# Minibinder variants against a Bacillales DUF4829 domain-containing protein

Target, a DUF4829 domain-containing protein from Bacillales: MRYIVCVLFSLLLCLYPLRTEAIDERESCESQISSFVTGLRAETAKQAVELWILGVKNRSGAVQYAELSPLLQKQTRKAFADGHWTTGQSSPWVDHFQLKNVSKISKNKYRYTVVYDLITSYENFGSRTKTITVEKNPAVDETNWFITKITTRNAPYEAFTPAETILHE

Starting design, a 70-residue minibinder: MTAEEMLRQEIAVFERMMAGMRREARERGLDPGEYIYGSDTSEAARYRKLARVLAPLKEALPAHLRRKAQ

Modelled complex:
């Protein structure tokens, strides 16, 4: 074995622990954040909608993001990050969510109509509607369901989330 | 936002979400323990999923903080 190669390899091994420790710390935190997103993946179409709603009610951008398709995640990541992974506002807030209707578009695609209220401590501003499309792509993931579209009609006083397409009329 | 800040935020969010779900169960007269182990409801399945995600986050934050303090 050539001594120059062994010496250089030994020096690299001595430096690797320091670099590995710093990289391991970042990768460990990033790995836990990635595991968070993976662990929240919905196993049914309804679960995707219900977890997304739970994220909205609790102003968690990360929970909402975890339910989105990879494409929608890419499109919304900057907006979530700019909001420090927090969405909505303390007042008025959204609550009283009900899954009003579900349409099976195909075996791999559902569309939900969700009704909710916009409220404060003193008044209910009335019922509103969101439409949520949920899909499974067996070519990519045979198990999990992802939100691919959220459509909400524009209305005063509501704070919308990054994944929502706002309809102006 | 740093990875540490995001972990702290999500731990707090998950604890709040799960506490809220337990409170709602009690208000309906349901046993919160049943949500964890004895029910096939979508609410119970959601609670268990949150619990499975939360546990490793809570372990990751103390380990990270120990390394930063060195």
């Amino acid at each position: 074995m050539r001594y120059i190669v062994c010496v250089l390899f030994s020096l690299l091994l001595c430096l690797y622990p320091l670099r590995t420790e710093a990289i391991d710390e970042r990768e460990s935190c990033e790995s836990q954040i990635s595991s968070f997103v993976t662990g929240l993946r919905a196993e049914t179409a309804k679960q995707a909608v219900e977890l997304w709603i739970l994220g909205v009610k609790n102003r968690s951008g990360a929970v909402q993001y975890a339910e989105l398709s990879p494409l929608l995640q890419k499109q919304t990541r900057k907006a979530f990050a700019d909001g420090h992974w927090t969405t909505g506002q303390s007042s008025p807030w959204v609550d009283h969510f009900q899954l009003k209707n579900v349409s099976k578009i195909s075996k791999n695609k559902y569309r939900y109509t969700v009704v909710y209220d916009l409220i404060t401590s003193y008044e209910n501003f009335g019922s509103r509607t969101k439409t949520i499309t949920v899909e499974k792509n067996p070519a990519v993931d045979e198990t999990n369901w992802f939100i691919t579209k959220i459509t909400t009609r524009n209305a005063p006083y509501e704070a919308f989330t990054p994944a929502e397409t706002i309809l102006h009329e | 936002m740093t990875a540490e800040e995001m972990l702290r935020q999500e731990i707090a969010v998950f604890e709040r979400m799960m506490a809220g779900m337990r409170r709602e169960a009690r208000e309906r007269g349901l046993d919160p323990g049943e949500y964890i182990y004895g029910s096939d409801t979508s609410e119970a399945a959601r609670y268990r999923k949150l619990a499975r995600v939360l546990a490793p986050l809570k372990e990751a934050l103390p380990a990270h903080l120990r390394r930063k303090a060195q």

The target site is mostly helical. It includes the hydrophobic residues I33, F36, L40, L51, L54 and V63, along with loops carrying R41, E43, S60, H84, W85 and T86. The binder meets it with helices 1 and 3.

All structures and binding outcomes here are predicted from modeled complexes, and none is measured. Replacements are always in the binder, and each variant is built from and compared with the best design so far, the incumbent.

Variant 1. R16→H replaces a helix 1 arginine that hydrogen-bonds to the backbone of target N58. The replacement likely disfavors complex formation in the model, and the starting design remains the incumbent. Histidine only grazes target N58, probably because it lacks the reach to keep the bond.

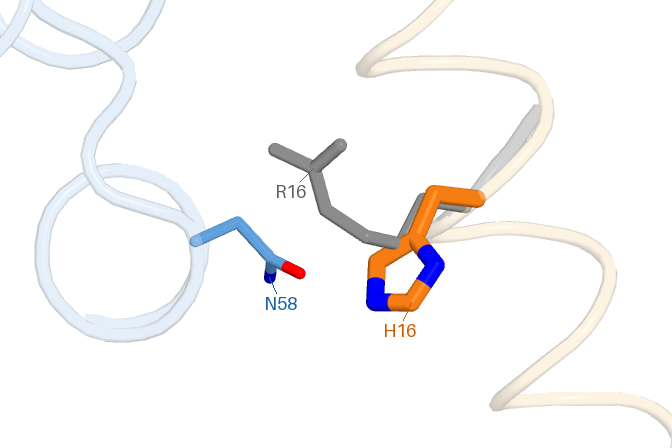
R16→H beside target N58, with the old side chain in gray, the new one in orange and the target in blue. Dashes in these pictures mark polar contacts in a single prediction; only those that persist from model to model count as bonds in the text.

Variant 2. E24→D shortens a helix 1 residue in light contact with target K57. K49→H replaces a helix 3 lysine that forms a salt bridge with target E43, hydrogen-bonds to the target backbone at G39 and R41, and rests on target L40 and Q47. Taken together, they appear to strongly disfavor predicted binding and are dropped. No reliable bound arrangement emerges. Loss of the lysine's polar network is the likelier cause, though neither replacement is tested alone.

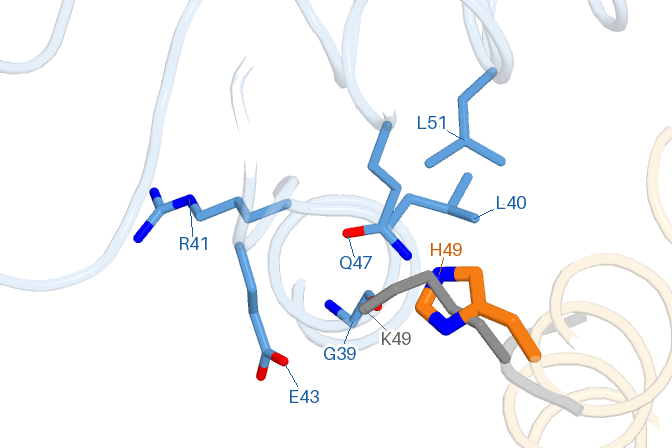
K49→H among target G39, L40, R41, E43 and Q47.

Variant 3. A3→I enlarges a residue at the start of helix 1 that brushes target C29 and I33. Its predicted annotation is affinity-reducing, so alanine stays. Isoleucine finds no lasting contact, while binder M6 loses target W85 and binder L57 loses target Q32. The branched side chain may shift how this end of the binder sits.

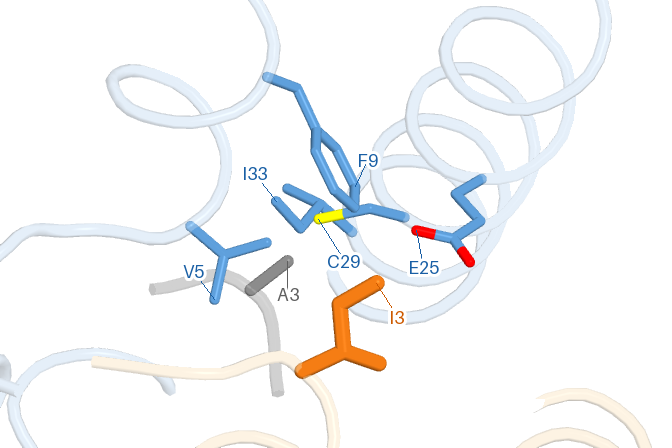
A3→I near target E25, C29 and I33.

Variant 4. Q9→F and F14→W both lie in helix 1. The glutamine hydrogen-bonds to target T86 and the backbone of target H84 and W85, and F14 rests against target F36, L40 and V63. The pair likely disfavors modeled complex formation by a wide margin and is not kept. The binder cannot be placed with confidence. Lost hydrogen bonds, crowding by tryptophan or both could be responsible.

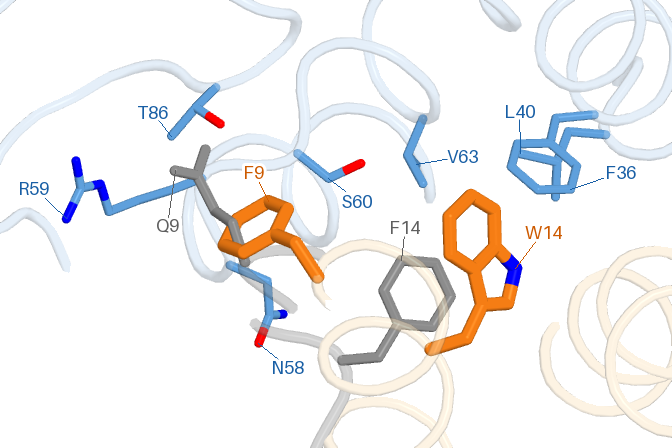
Q9→F and F14→W with target F36, L40, S60, V63 and T86.

Variant 5. Q9→L changes only the glutamine bonded to the target's H84–T86 loop. Taken on its own, it appears to strongly disfavor binding in the prediction, and glutamine stays. The model settles on no dependable complex. Leucine is similar in size but has no polar group, which suggests that the hydrogen bonds matter more than the space filled.

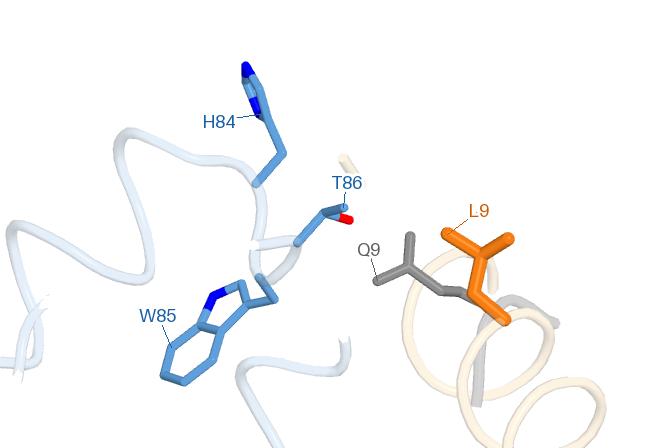
Q9→L beside target H84, W85 and T86.

Variant 6. E10→Y replaces a helix 1 glutamate that lies against target F36 and A62 and hydrogen-bonds to target S60. P56→Y replaces a helix 3 proline that skims target Q32. The pair's computed annotation is strongly affinity-reducing, and the incumbent stands. No trustworthy binding orientation results. Tyrosine may be too bulky for position 10, but the two effects cannot be separated.

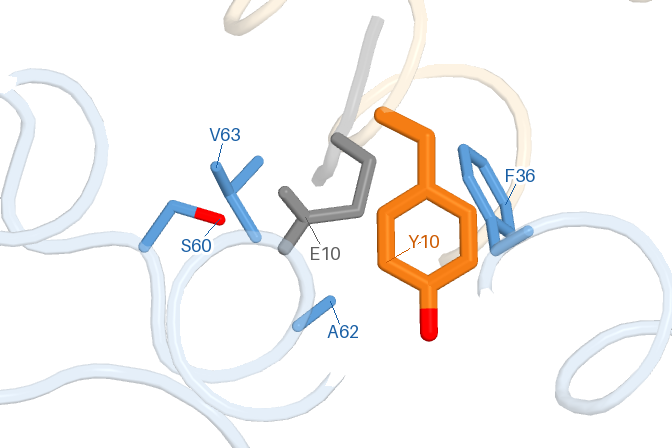
E10→Y among target F36, S60, A62 and V63.

Variant 7. R67→K changes an arginine near the end of helix 3 that leans on target E25. It likely leaves predicted complex formation about the same, and arginine is retained. Lysine makes no persistent contact, so the original one probably contributes little.

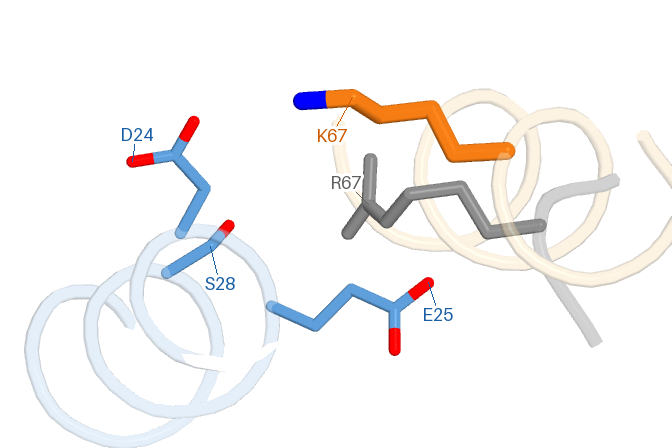
R67→K near target D24, E25 and S28.

Variant 8. V53→Y replaces a helix 3 valine seated against target F36, G39 and L40. By itself, it appears to disfavor modeled binding severely, so valine stays. The binder no longer docks in a well-defined way. Glycine lets a partner helix approach closely, and there is probably no room over target G39 for an aromatic ring.

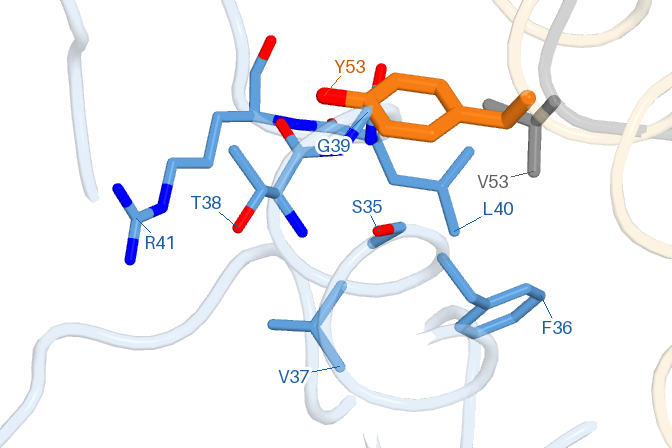
V53→Y laid onto the incumbent's pose, with target S35, F36, G39 and L40.

Variant 9. Q9→M again replaces the glutamine that hydrogen-bonds to target H84, W85 and T86. The predicted annotation is affinity-reducing, and the starting design remains the incumbent. Methionine lies against target W85 but makes none of those bonds. Its flexible, unbranched chain may explain why it costs less than leucine.

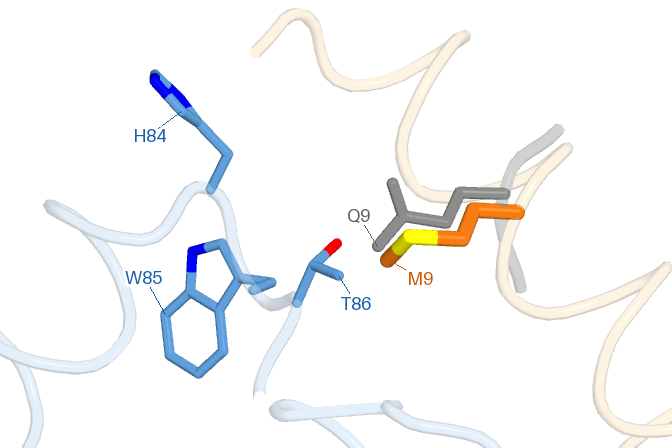
Q9→M beside target H84, W85 and T86.

Variant 10. R46→V replaces a helix 3 arginine that lies across target E50, L51 and L54 and forms a salt bridge with that glutamate. It likely favors complex formation in the model, and the variant becomes the incumbent. Valine still touches target E50 and L51, and binder S42 gains hydrogen bonds to target K46 and E50. The smaller side chain may let the helix settle in a way that repays the lost salt bridge.

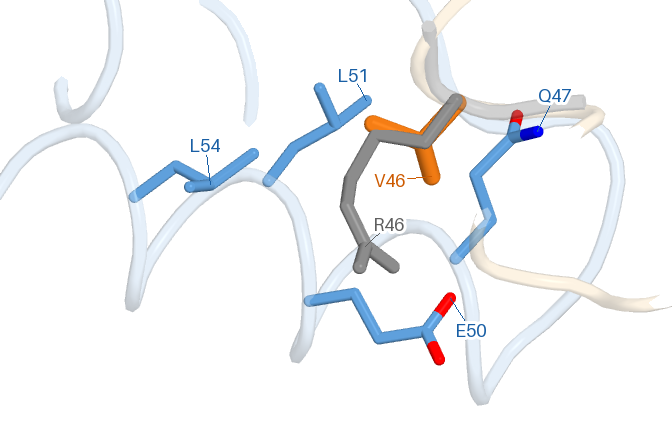
R46→V against target Q47, E50, L51 and L54.

Variant 11. M6→F replaces a helix 1 methionine in contact with target I33 and W85. Taken on its own, it appears to favor predicted binding and is carried forward with V46. Phenylalanine keeps both contacts and adds target C29, Q32, F36 and A62, so the ring probably fills this largely hydrophobic patch better. Binder M1 and A3 gain backbone hydrogen bonds to target C29 and E27 respectively. In exchange, binder L7 leaves target C29, binder L57 leaves target Q32, and binder K49 loses its bond to target G39.

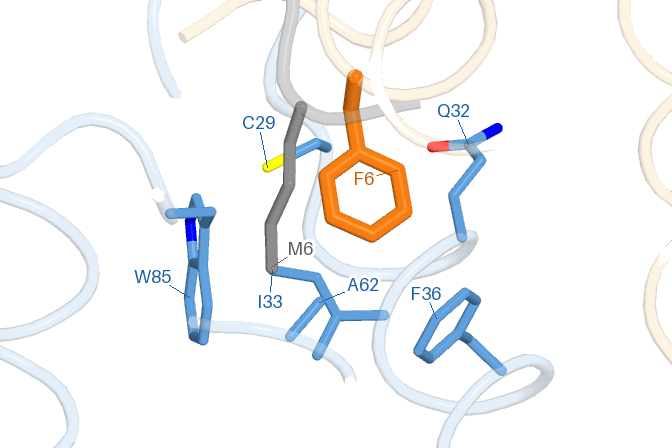
M6→F among target C29, Q32, I33, F36, A62 and W85.

Variant 12. A45→T changes a helix 3 alanine that just reaches target Q47. Its computed annotation is affinity-neutral, and it is not adopted. Threonine's contact is equally slight, which suggests a peripheral position.

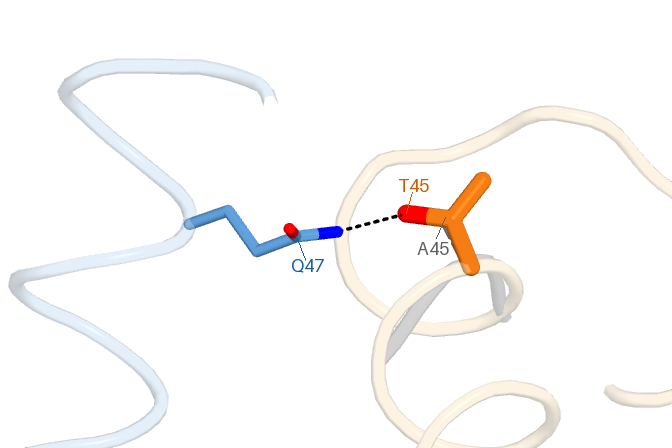
A45→T beside target Q47.

Variant 13. F6→Y adds a hydroxyl to the ring lodged among target C29, Q32, I33, F36, A62 and W85. S42→Q lengthens a helix 3 serine that touches target K46 and hydrogen-bonds to target E50. The pair likely disfavors predicted complex formation and is dropped. Glutamine keeps the serine's contacts and adds a bond to target T44. Tyrosine retains only target I33 and W85, and binder M1 loses target C29 and W85. A hydroxyl poorly suited to the hydrophobic patch is a plausible cause, though it is not isolated.

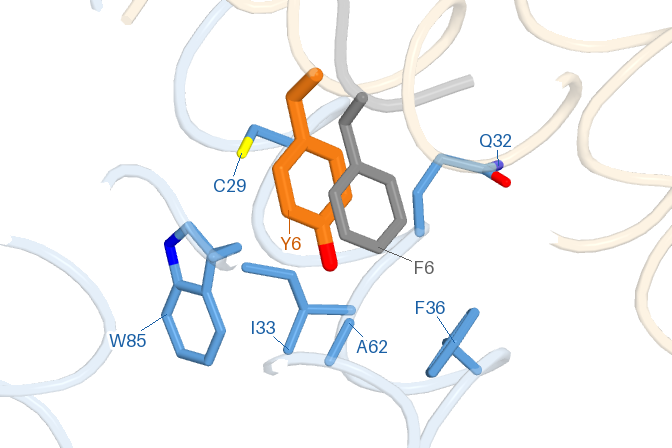
F6→Y among target C29, Q32, I33, F36, A62 and W85.

Variant 14. E24→K reverses the charge of a helix 1 residue that, in the incumbent, forms a salt bridge with target K57. Alone, it appears to be binding-neutral in the model, and glutamate stays. Lysine has no stable partner on the target. The bridge probably adds little, as is common for ion pairs exposed to water.

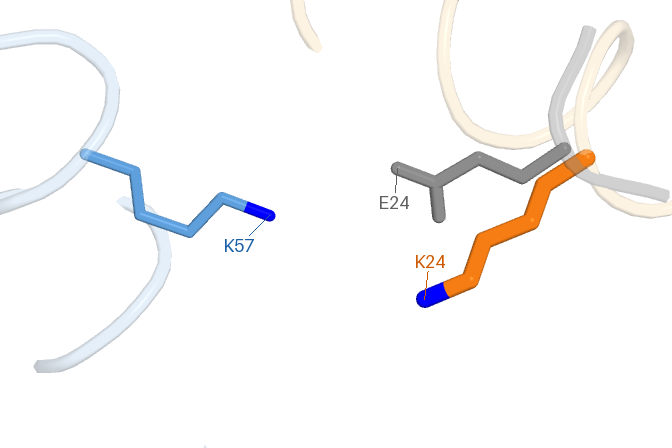
E24→K near target K57.

Variant 15. K68→I replaces a lysine at the end of helix 3 that grazes target E27. The predicted annotation is affinity-neutral, leaving the incumbent unchanged. Isoleucine makes no consistent contact, and there is apparently little here to lose.

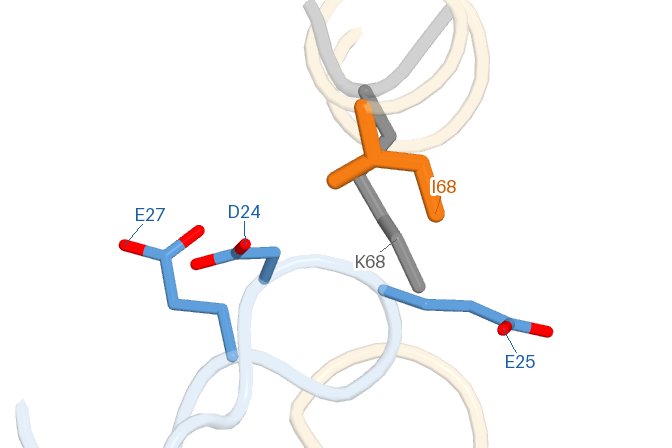
K68→I near target D24, E25 and E27.

Variant 16. T2→Y changes an N-terminal loop residue that brushes target E27, S28 and C29, and R52→H changes a helix 3 residue with no regular target contact. The pair likely leaves modeled complex formation unaffected and is not kept. Tyrosine brushes the same residues and histidine remains unengaged, so neither seems to add to the interface.

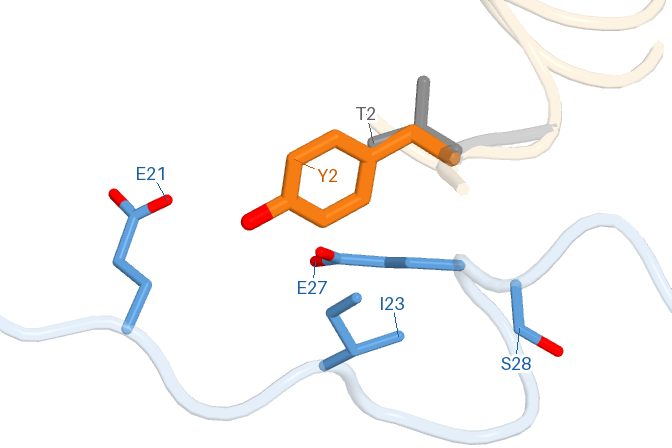
T2→Y near target E21, I23, E27 and S28.

Variant 17. P56→Q and H64→E change two helix 3 residues, neither in lasting contact with the target. Taken together, they appear to favor predicted binding, and both enter the incumbent. Glutamine lightly touches target S35, and glutamate hydrogen-bonds to target S28 despite the like charge of target E25 nearby. The binder's N-terminus trades its backbone bonds with target C29 and E27 for contacts with target E25 and S28. Removing proline may steady the helix and the new hydrogen bond may help, but neither replacement can be credited alone.

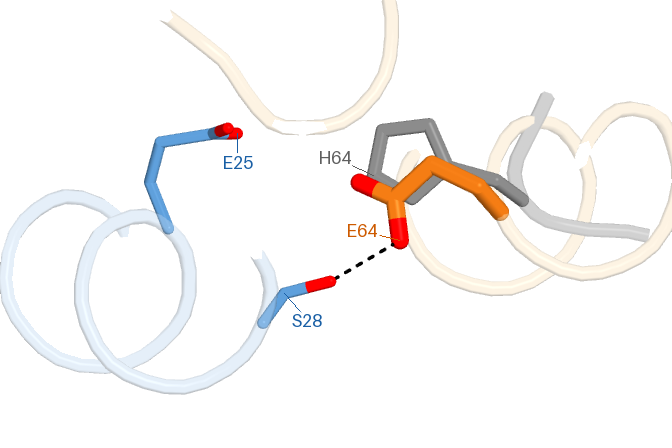
H64→E beside target E25 and S28.

Variant 17 is the best design overall. It carries M6→F, R46→V, P56→Q and H64→E, has a confidently modeled interface, and is predicted to bind far better than the starting design.

Final design: MTAEEFLRQEIAVFERMMAGMRREARERGLDPGEYIYGSDTSEAAVYRKLARVLAQLKEALPAELRRKAQ

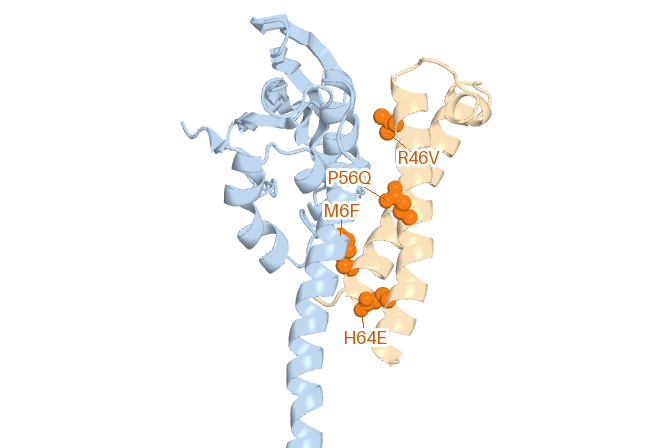
The final complex, with the target in pale blue, the binder in pale orange and the side chains that differ from the start as orange spheres.

## What the target wants from a binder

The predictions favor a closely fitted hydrophobic center around target F36. Binder position 6 does best with phenylalanine, which spans target I33, F36, A62 and W85, while position 53 suits a compact valine over target G39. Binder E10, F14, M17 and L57 complete this surface, though none is varied alone. At binder position 46, valine is preferred to arginine even at the cost of a salt bridge.

Around this center, the predictions favor polar side chains that reach the target backbone: binder Q9 to the H84–T86 loop, binder R16 to N58, and probably binder K49 to R41, with its salt bridge to target E43. Binder Q56 and E64 are favored as a pair.

The models argue against hydrophobic residues at binder position 9, histidine at 16, and added bulk at 3 or 53. Tyrosine at 6 or 10, tryptophan at 14 and histidine at 49 are suspect, but appear only in paired replacements. The changes tried at positions 2, 45, 52, 67 and 68, like the charge reversal at 24, make little predicted difference.